# Substitutions in an antibody Fv directed at a DUF7352 protein

The target is a bacterial DUF7352 domain-containing protein.

Target sequence: MQIWKFVLDPSVDPQAVKMPKGAEILTAREQGHNVCVWALVDPEAPTECRSFEVIGTGWEVPRRSRRYIGTAQIIDGSPLVFHVFEVM

Starting Fv, with heavy (HC) and light (LC) chains each numbered sequentially: VH: QVQLVQSGAEVKKPGASVKVSCKASGYTFTDHDIHWVRQAPGQGLEWVGWISPDFGSTFYAQKFRGRVTMTRDTSISTAYMELSRLRSDDTAVYYCARRFDYGRTNTSAFDPWGRGTLVTVSS VL: QAVLTQPPSVSGAPGQRVTISCTGSSSFKMKFVPVHWYQQLPGTAPKLLIYEDNKRLSGVPDRFSGSKSGTSASLAITGLQAEDEADYYCQSFDLIKPEYVFGGGTQLTVL

Folding the sequences together gives this model.
């Protein structure tokens, strides 16, 4: 088992991320200017797609089943705040 | 090979509706969002919105909200875009495109694209 | 007001280098969003060339390159060939609307 980092983009649609099957999502936070998700993975497991949303504070979003992962706060002049969800 | 095959050209009168189809092949249809982009003759590209094929969730650009409806039929791997209350400035080629997914990093680009469907609105 | 501005046209002779700019409006957060580039040959659908600012899609010649600095992104094409004559679009994400956005497009003529 290893911890892998996955970089996400701000978007209005879910992002498919290829991960080893059975990955355990740990947290989401900023690293530098990136929105990141960390997961505990088995590197030898076959891949599957996991779906995430990166949503800015104040954005309208469609209703759906989602699980909150974490919040990234990126400060470079002014704050940019993104909330990361896994789509269920 | 991954392909998006779109329905044929349409001619409509102002006030009518049009429904364009986009049939996916060569990948698991429910794994990737379908985006719609239009291009008026001699003009640039304009994003219309997206549909998630798994649950049918949608998001529309503000310019088209209230006039556009996106749907899908997972049994035939087909996405649809319907535009209502057509006007002459809706004349355009309408493309479907798949959200690009490459390696471990997801991205917000579009690949591949359908060949486009010309919708002509004339009185 | 255009969110992403490109020059309407550029030209170059075979073998030369050209650049195509994509400049964000004052409210556009260029630093925090990826920029992608598409080629559209006459009568065809757009084709992805460069994604995430500077990454070439598999099969795209290395004479195409992307960069991003400040409020602007750039597509560079070296060793121009007649087949490069096309329209080119940048694409990114407007954090304020929020929506995906394209630049107005640039017509490249190979002289």
């Amino acid at each position: 088992m290893q911890i892998w980092k996955f970089v996400l983009d701000p978007s209005v649609d879910p992002q498919a991320v290829k991960m080893p099957k059975g990955a355990e999502i740990l947290t989401a936070r900023e690293q530098g200017h990136n929105v990141c998700v960390w997961a505990l993975v088995d590197p030898e497991a076959p891949t599957e797609c996991r779906s995430f949303e990166v949503i800015g504070t104040g954005w309208e979003v469609p209703r759906r089943s989602r699980r909150y992962i974490g919040t990234a706060q990126i400060i470079d002049g002014s704050p940019l705040v993104f909330h990361v969800f896994e789509v269920m | 090979q991954v392909q998006l095959v779109q329905s044929g050209a349409e001619v409509k009168k102002p006030g009518a509706s049009v429904k364009v189809s986009c049939k996916a092949s060569g990948y698991t249809f429910t794994d990737h969002d379908i985006h719609w982009v239009r291009q008026a003759p001699g003009q640039g590209l304009e994003w219309v919105g997206w549909i998630s094929p798994d649950f049918g969730s949608t998001f529309y650009a503000q310019k088209f909200r209230g006039r556009v409806t996106m749907t899908r039929d997972t049994s035939i791997s087909t996405a649809y875009m319907e535009l209502s209350r057509l006007r002459s400035d809706d004349t355009a080629v309408y493309y479907c495109a798949r959200r690009f997914d490459y390696g471990r990093t997801n991205t917000s680009a579009f690949d591949p694209w359908g060949r486009g469907t010309l919708v002509t609105v004339s009185s | 007001q255009a969110v992403l501005t490109q020059p309407p046209s550029v030209s170059g002779a075979p073998g030369q280098r050209v650049t195509i700019s994509c400049t964000g409006s004052s409210s556009f957060k260029m630093k925090f969003v990826p920029v992608h580039w598409y080629q559209q040959l006459p009568g065809t659908a757009p084709k992805l060339l460069i994604y995430e600012d500077n990454k070439r899609l598999s099969g795209v010649p290395d004479r195409f390159s992307g960069s991003k600095s400040g409020t602007s992104a750039s597509l560079a094409i070296t060793g121009l060939q007649a087949e490069d004559e096309a329209d080119y679009y940048c694409q990114s994400f407007d954090l304020i609307k929020p929506e995906y956005v394209f630049g107005g497009g640039t017509q490249l003529t190979v002289l």

All structures and binding effects described here are computed, not measured.

## 1. HC D54K / LC F32Y

HC Asp54, in CDR-H2, has no lasting contact with the target, while LC Phe32, in CDR-L1, rests against target His33, Ile74, Asp76 and Leu80. Per the model, binding moves upward from the starting design, and this mutant becomes the parent.

HC Lys54 only grazes target Cys49 and Ser51, but neighboring HC Phe55 gains packing against target Pro14 and Ser51. LC Tyr32 keeps most of the old ring's contacts, and several contacts with target Val12 lapse elsewhere. Neither substitution can be credited alone.

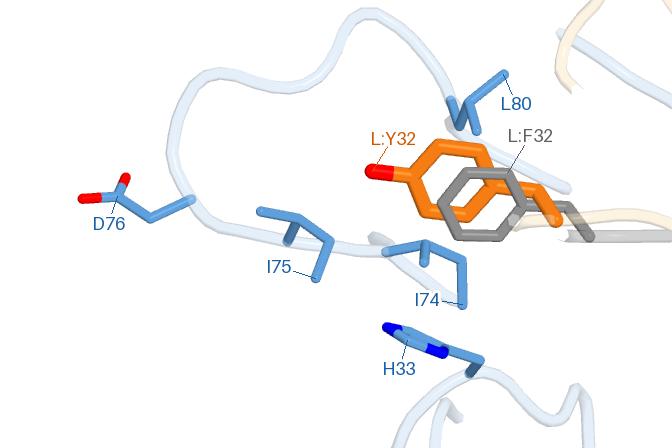
LC F32Y, with the old side chain gray, the new one orange, and target His33, Ile74, Ile75, Asp76 and Leu80 blue. Dashes in these pictures mark polar contacts in a single prediction; some don't hold up in repeat predictions, and the text doesn't count them.

## 2. HC S57R / LC K31G

HC Ser57 hydrogen-bonds to target Arg64, and LC Lys31 lies against target His33. The mutant is predicted to bind far less avidly than the parent and is set aside.

No reliable bound arrangement emerges. An arginine facing target Arg64 may be repelled, and glycine removes a packing side chain, but the two effects cannot be separated.

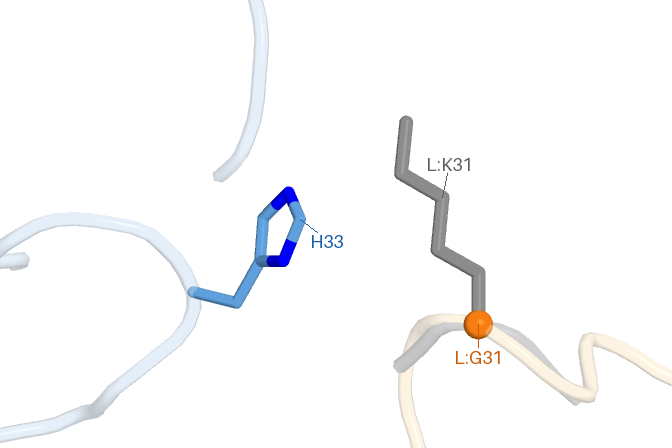
LC K31G, overlaid on the parent's pose, beside target His33.

## 3. HC S52L

HC Ser52, in CDR-H2, touches target Pro14. The prediction makes S52L roughly neutral for binding, so the parent stays.

Leucine meets the same proline, while HC Phe55 trades target Pro14 and Ser51 for Met88. The added bulk appears to redistribute packing without improving it.

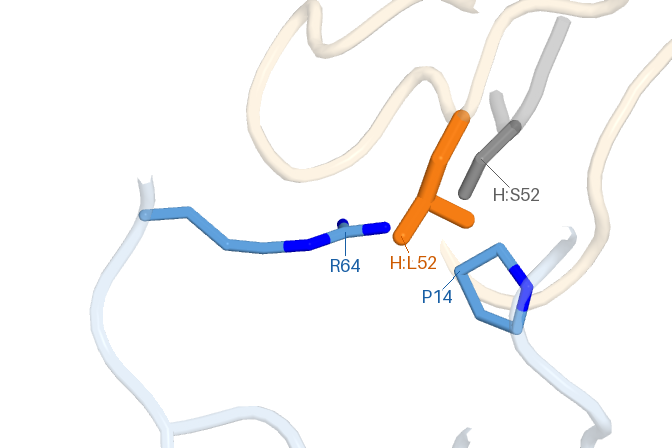
HC S52L with target Pro14 and Arg64.

## 4. HC D33N

HC Asp33, in CDR-H1, holds its negative charge close to that of target Asp13. The mutant's computed affinity is higher than the parent's, and D33N is carried forward.

HC Asn33 hydrogen-bonds to target Asp13 and the backbone of Pro14. Elsewhere, HC Arg99 settles against target Asp13, and LC Tyr32 bonds to target Asp76. The likely explanation is that an amide of nearly the same shape replaces repulsion with hydrogen bonding.

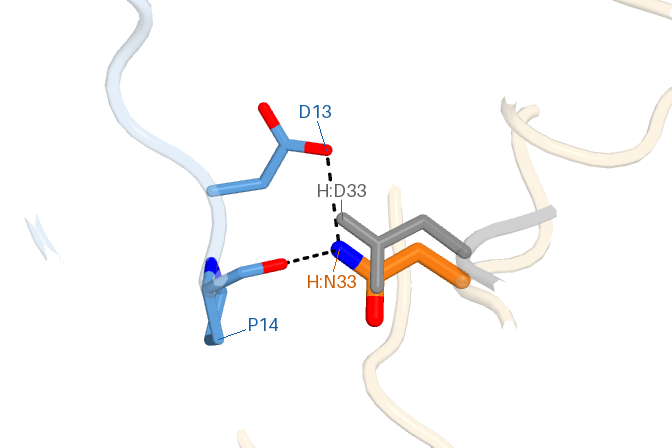
HC D33N with target Asp13 and Pro14.

## 5. HC D101S/N106S

In CDR-H3, Asp101 skims target Ala16, while HC Asn106 packs against target Gln15 and hydrogen-bonds to the Ala16 backbone. In silico, affinity is on par with the parent, which is retained.

HC Ser101 remains peripheral, and HC Ser106 keeps the backbone bond but gives up the packing. A new hydrogen bond from HC Arg99 to target Gln15 may compensate.

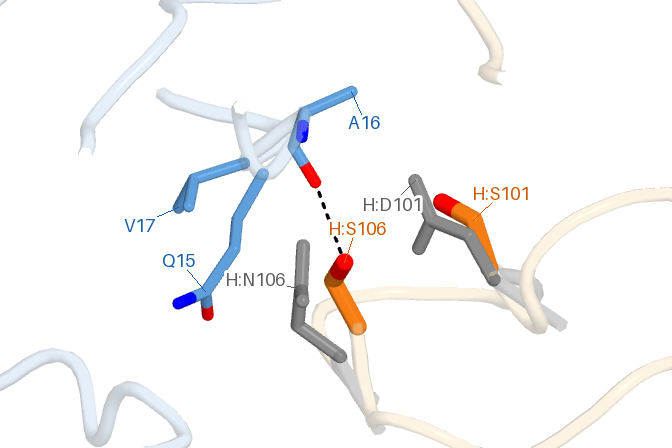
HC D101S/N106S with target Gln15, Ala16 and Val17.

## 6. HC N106G / LC L95F

HC Asn106 engages target Gln15 and Ala16. LC Leu95, in CDR-L3, nestles among target Pro10, Trp59 and Phe82, its backbone bonding to Trp59. Modelled binding moves neither up nor down appreciably, and neither substitution is kept.

HC Gly106 loses the hydrogen bond and makes only glancing contacts. LC Phe95 preserves leucine's interactions and also reaches target Leu80. A loss and a gain may cancel, or both changes may simply be tolerated.

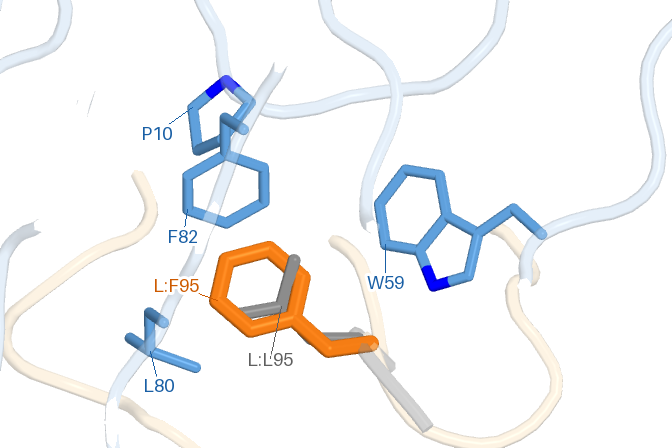
LC L95F with target Pro10, Trp59, Leu80 and Phe82.

## 7. HC R99Q

HC Arg99, in CDR-H3, forms a salt bridge with target Asp13, hydrogen-bonds to Ser11 and lies along Asp13 and Gln15. The mutant is expected to bind much less avidly than the parent and is dropped.

The model cannot place it on the target with confidence. Glutamine is shorter and uncharged, so it probably cannot replace arginine beside this acidic loop.

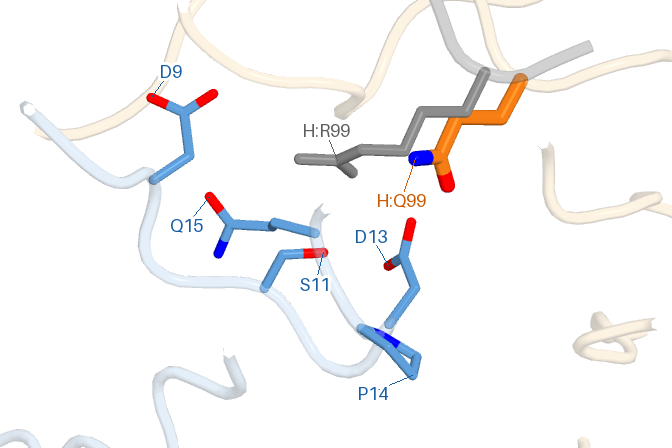
HC R99Q with target Asp9, Ser11, Asp13, Pro14 and Gln15.

## 8. LC L95M

LC Leu95 occupies the hydrophobic patch of target Pro10, Trp59 and Phe82. L95M counts as a predicted loss for binding, so leucine stays.

Methionine retains target Trp59 and Phe82 but not Pro10, and HC Ser108 loses a hydrogen bond to target Asp9. Leucine and phenylalanine both reach that proline, suggesting that a branched or aromatic group fills the patch better than a slender, flexible one.

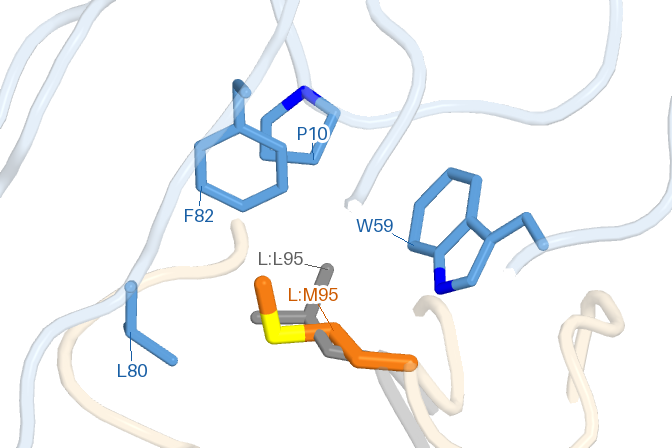
LC L95M with target Pro10, Trp59, Leu80 and Phe82.

## 9. LC V33L

LC Val33, in CDR-L1, just brushes target Pro10. The mutant's modelled affinity seems the same as the parent's, and valine is kept.

Leucine is equally marginal, which probably explains the indifference. Nearby, LC Lys29 gains contact with target Leu80, while LC Leu95 loses target Pro10.

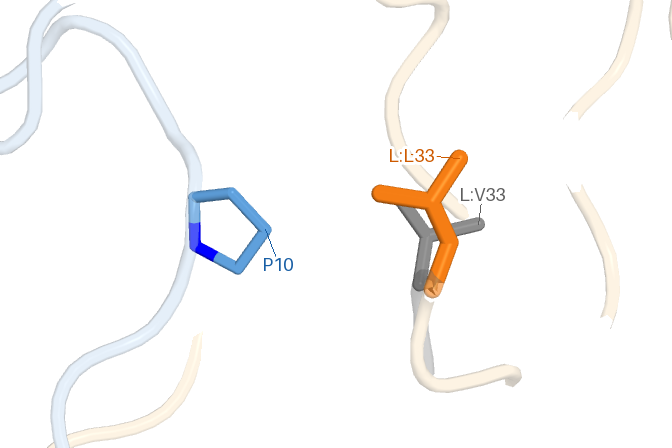
LC V33L with target Pro10.

## 10. HC R99G

HC Arg99 pairs with target Asp13 and also contacts Ser11 and Gln15. In silico, affinity declines steeply, and the parent stands.

No trustworthy model of the complex results. Glutamine and glycine differ greatly yet share this outcome, which points to a need for arginine's charge and reach.

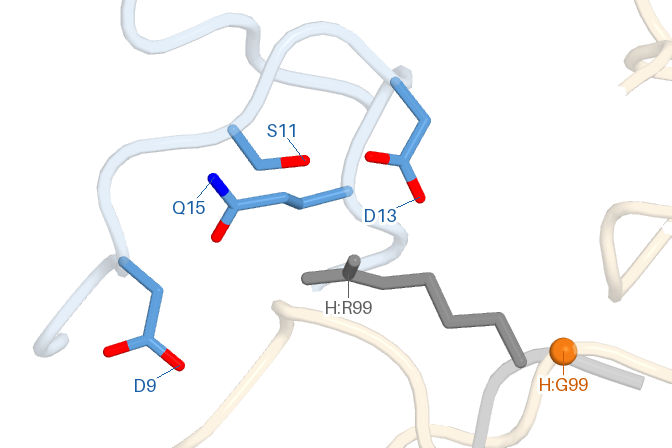
HC R99G with target Asp9, Ser11, Asp13 and Gln15.

## 11. HC D101L

HC Asp101 makes only faint contact with target Ala16. Per the model, binding moves upward, and the D101L mutant becomes the parent.

Leucine touches target Ala16 just as lightly, so the contacts do not explain the gain. Removing a negative charge near an acidic loop might help, but serine did so without benefit when paired with HC N106S. Leucine may also influence the shape of CDR-H3.

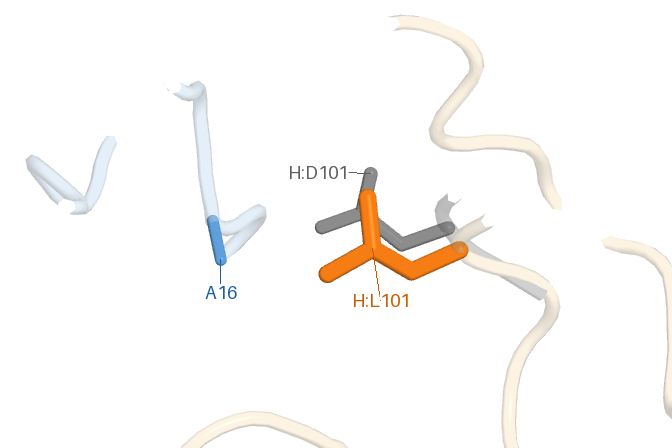
HC D101L with target Ala16.

## 12. HC N106R

HC Asn106 sits against target Gln15 and bonds to the Ala16 backbone. The mutant is predicted to bind less avidly than the parent and is not adopted.

Arginine turns instead to target Val7, Leu8 and Asp9, bonding to the Leu8 backbone and forming a salt bridge with Asp9. These contacts presumably fail to repay the cost of accommodating and desolvating a long, charged side chain.

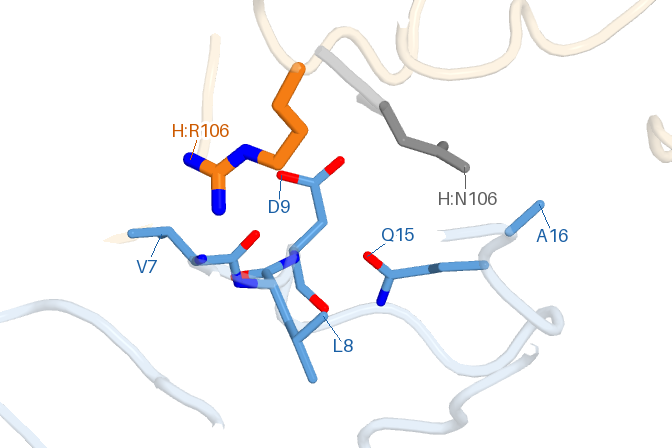
HC N106R with target Val7, Leu8, Asp9, Gln15 and Ala16.

## 13. HC N106V / LC L57P

HC Asn106 contacts target Gln15 and Ala16, whereas LC Leu57, in CDR-L2, has no stable partner on the target. The pair rates as a computed loss for binding, leaving the parent unchanged.

Valine packs against target Gln15 and Val17 without the backbone bond, and HC Thr107 loses its bond to target Asp9. Glycine also lacked the backbone bond, so valine's branching may matter more. LC Pro57 stays off the target but could distort its own loop, leaving the cause unresolved.

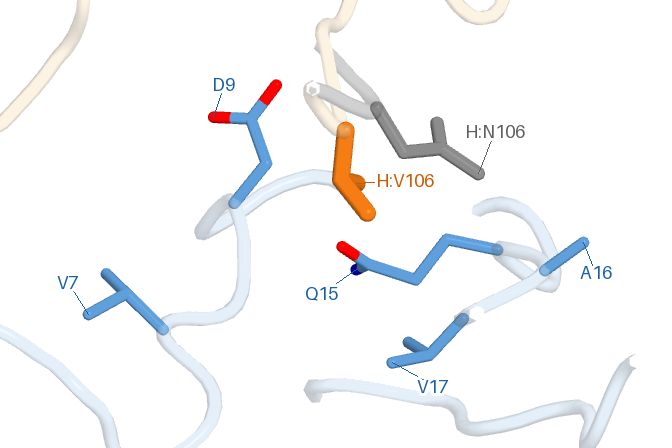
HC N106V with target Val7, Asp9, Gln15, Ala16 and Val17.

## 14. HC S108Y

HC Ser108, in CDR-H3, hydrogen-bonds to target Asp9 through both backbone and side chain. The mutant's predicted affinity is lower than the parent's, so serine remains.

Tyrosine keeps only the backbone bond to target Asp9 and takes over the contacts with Gln15 and Ala16 that HC Asn106 had made. HC Arg99 also loses its packing against target Gln15. The ring seems to displace useful interactions rather than add to them.

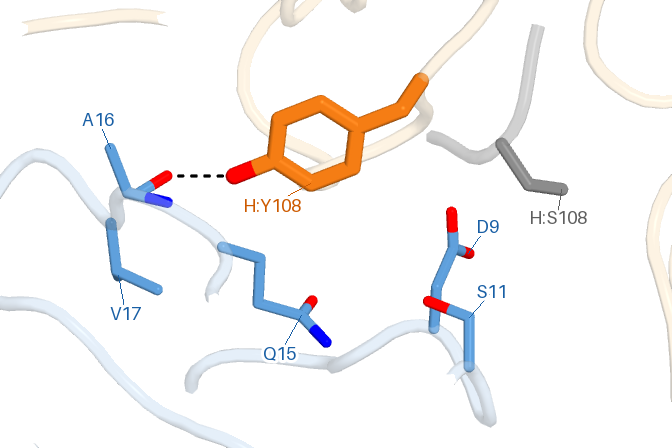
HC S108Y with target Asp9, Ser11, Gln15, Ala16 and Val17.

## 15. HC H35F / LC F93D

HC His35, in CDR-H1, hydrogen-bonds to target Asp13, and LC Phe93, in CDR-L3, covers target Ser11, Val12 and Trp59. In silico, affinity falls far below the parent's, and the mutant is discarded.

HC Phe35 touches target Asp13 but cannot hydrogen-bond to it, and LC Asp93 scarcely reaches target Pro10 and Ser11. Target Asp9 loses a bond from HC Ser108 and packing from LC Pro34, and now lies near the like-charged LC Glu52. Both substitutions plausibly contribute, one removing a polar partner and the other exchanging aromatic packing for negative charge.

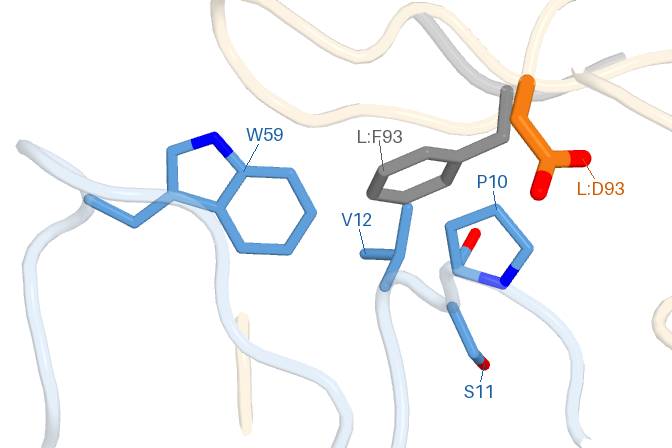
LC F93D with target Pro10, Ser11, Val12 and Trp59.

## The resulting design

The best design is mutant 11, which carries HC D33N/D54K/D101L and LC F32Y. It is predicted to bind far better than the start, with a confidently modelled interface.

Final sequence: VH: QVQLVQSGAEVKKPGASVKVSCKASGYTFTDHNIHWVRQAPGQGLEWVGWISPKFGSTFYAQKFRGRVTMTRDTSISTAYMELSRLRSDDTAVYYCARRFLYGRTNTSAFDPWGRGTLVTVSS VL: QAVLTQPPSVSGAPGQRVTISCTGSSSFKMKYVPVHWYQQLPGTAPKLLIYEDNKRLSGVPDRFSGSKSGTSASLAITGLQAEDEADYYCQSFDLIKPEYVFGGGTQLTVL

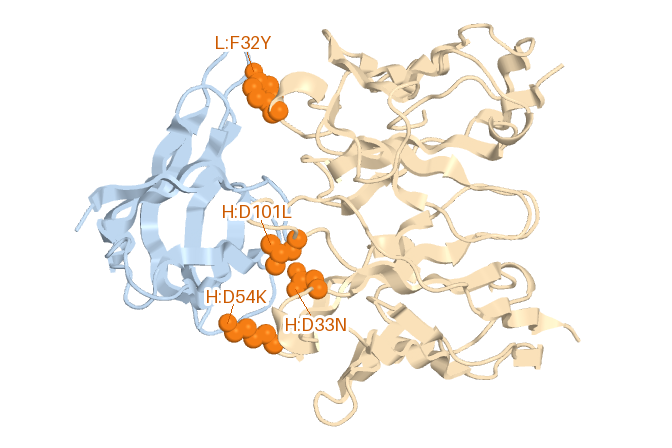
The final complex, with the target pale blue, the binder pale orange and the substituted side chains as orange spheres.

## What the target asks of a binder

The predictions favor positive charge and hydrogen-bond donors around the target loop from Asp9 to Asp13. HC Arg99 bridges both aspartates in the final model. HC Asn33, HC His35 and LC Tyr100 bond to target Asp13, while the small hydroxyl residues HC Thr107 and Ser108 serve target Asp9.

Around this polar center, the models favor hydrophobic packing. LC Phe93 and Leu95 meet target Trp59, HC Trp50 and Phe55 meet target Pro14, and LC Tyr32 covers target Ile74 and Leu80 while bonding to Asp76. Leucine is preferred at HC 101 for reasons that remain unclear, and HC 106 appears to suit asparagine or a small, unbranched residue.

The predictions argue against removing HC Arg99, placing carboxylates beside the acidic loop, using methionine at LC 95, or putting bulky side chains at HC 106 and 108, even when they make new contacts.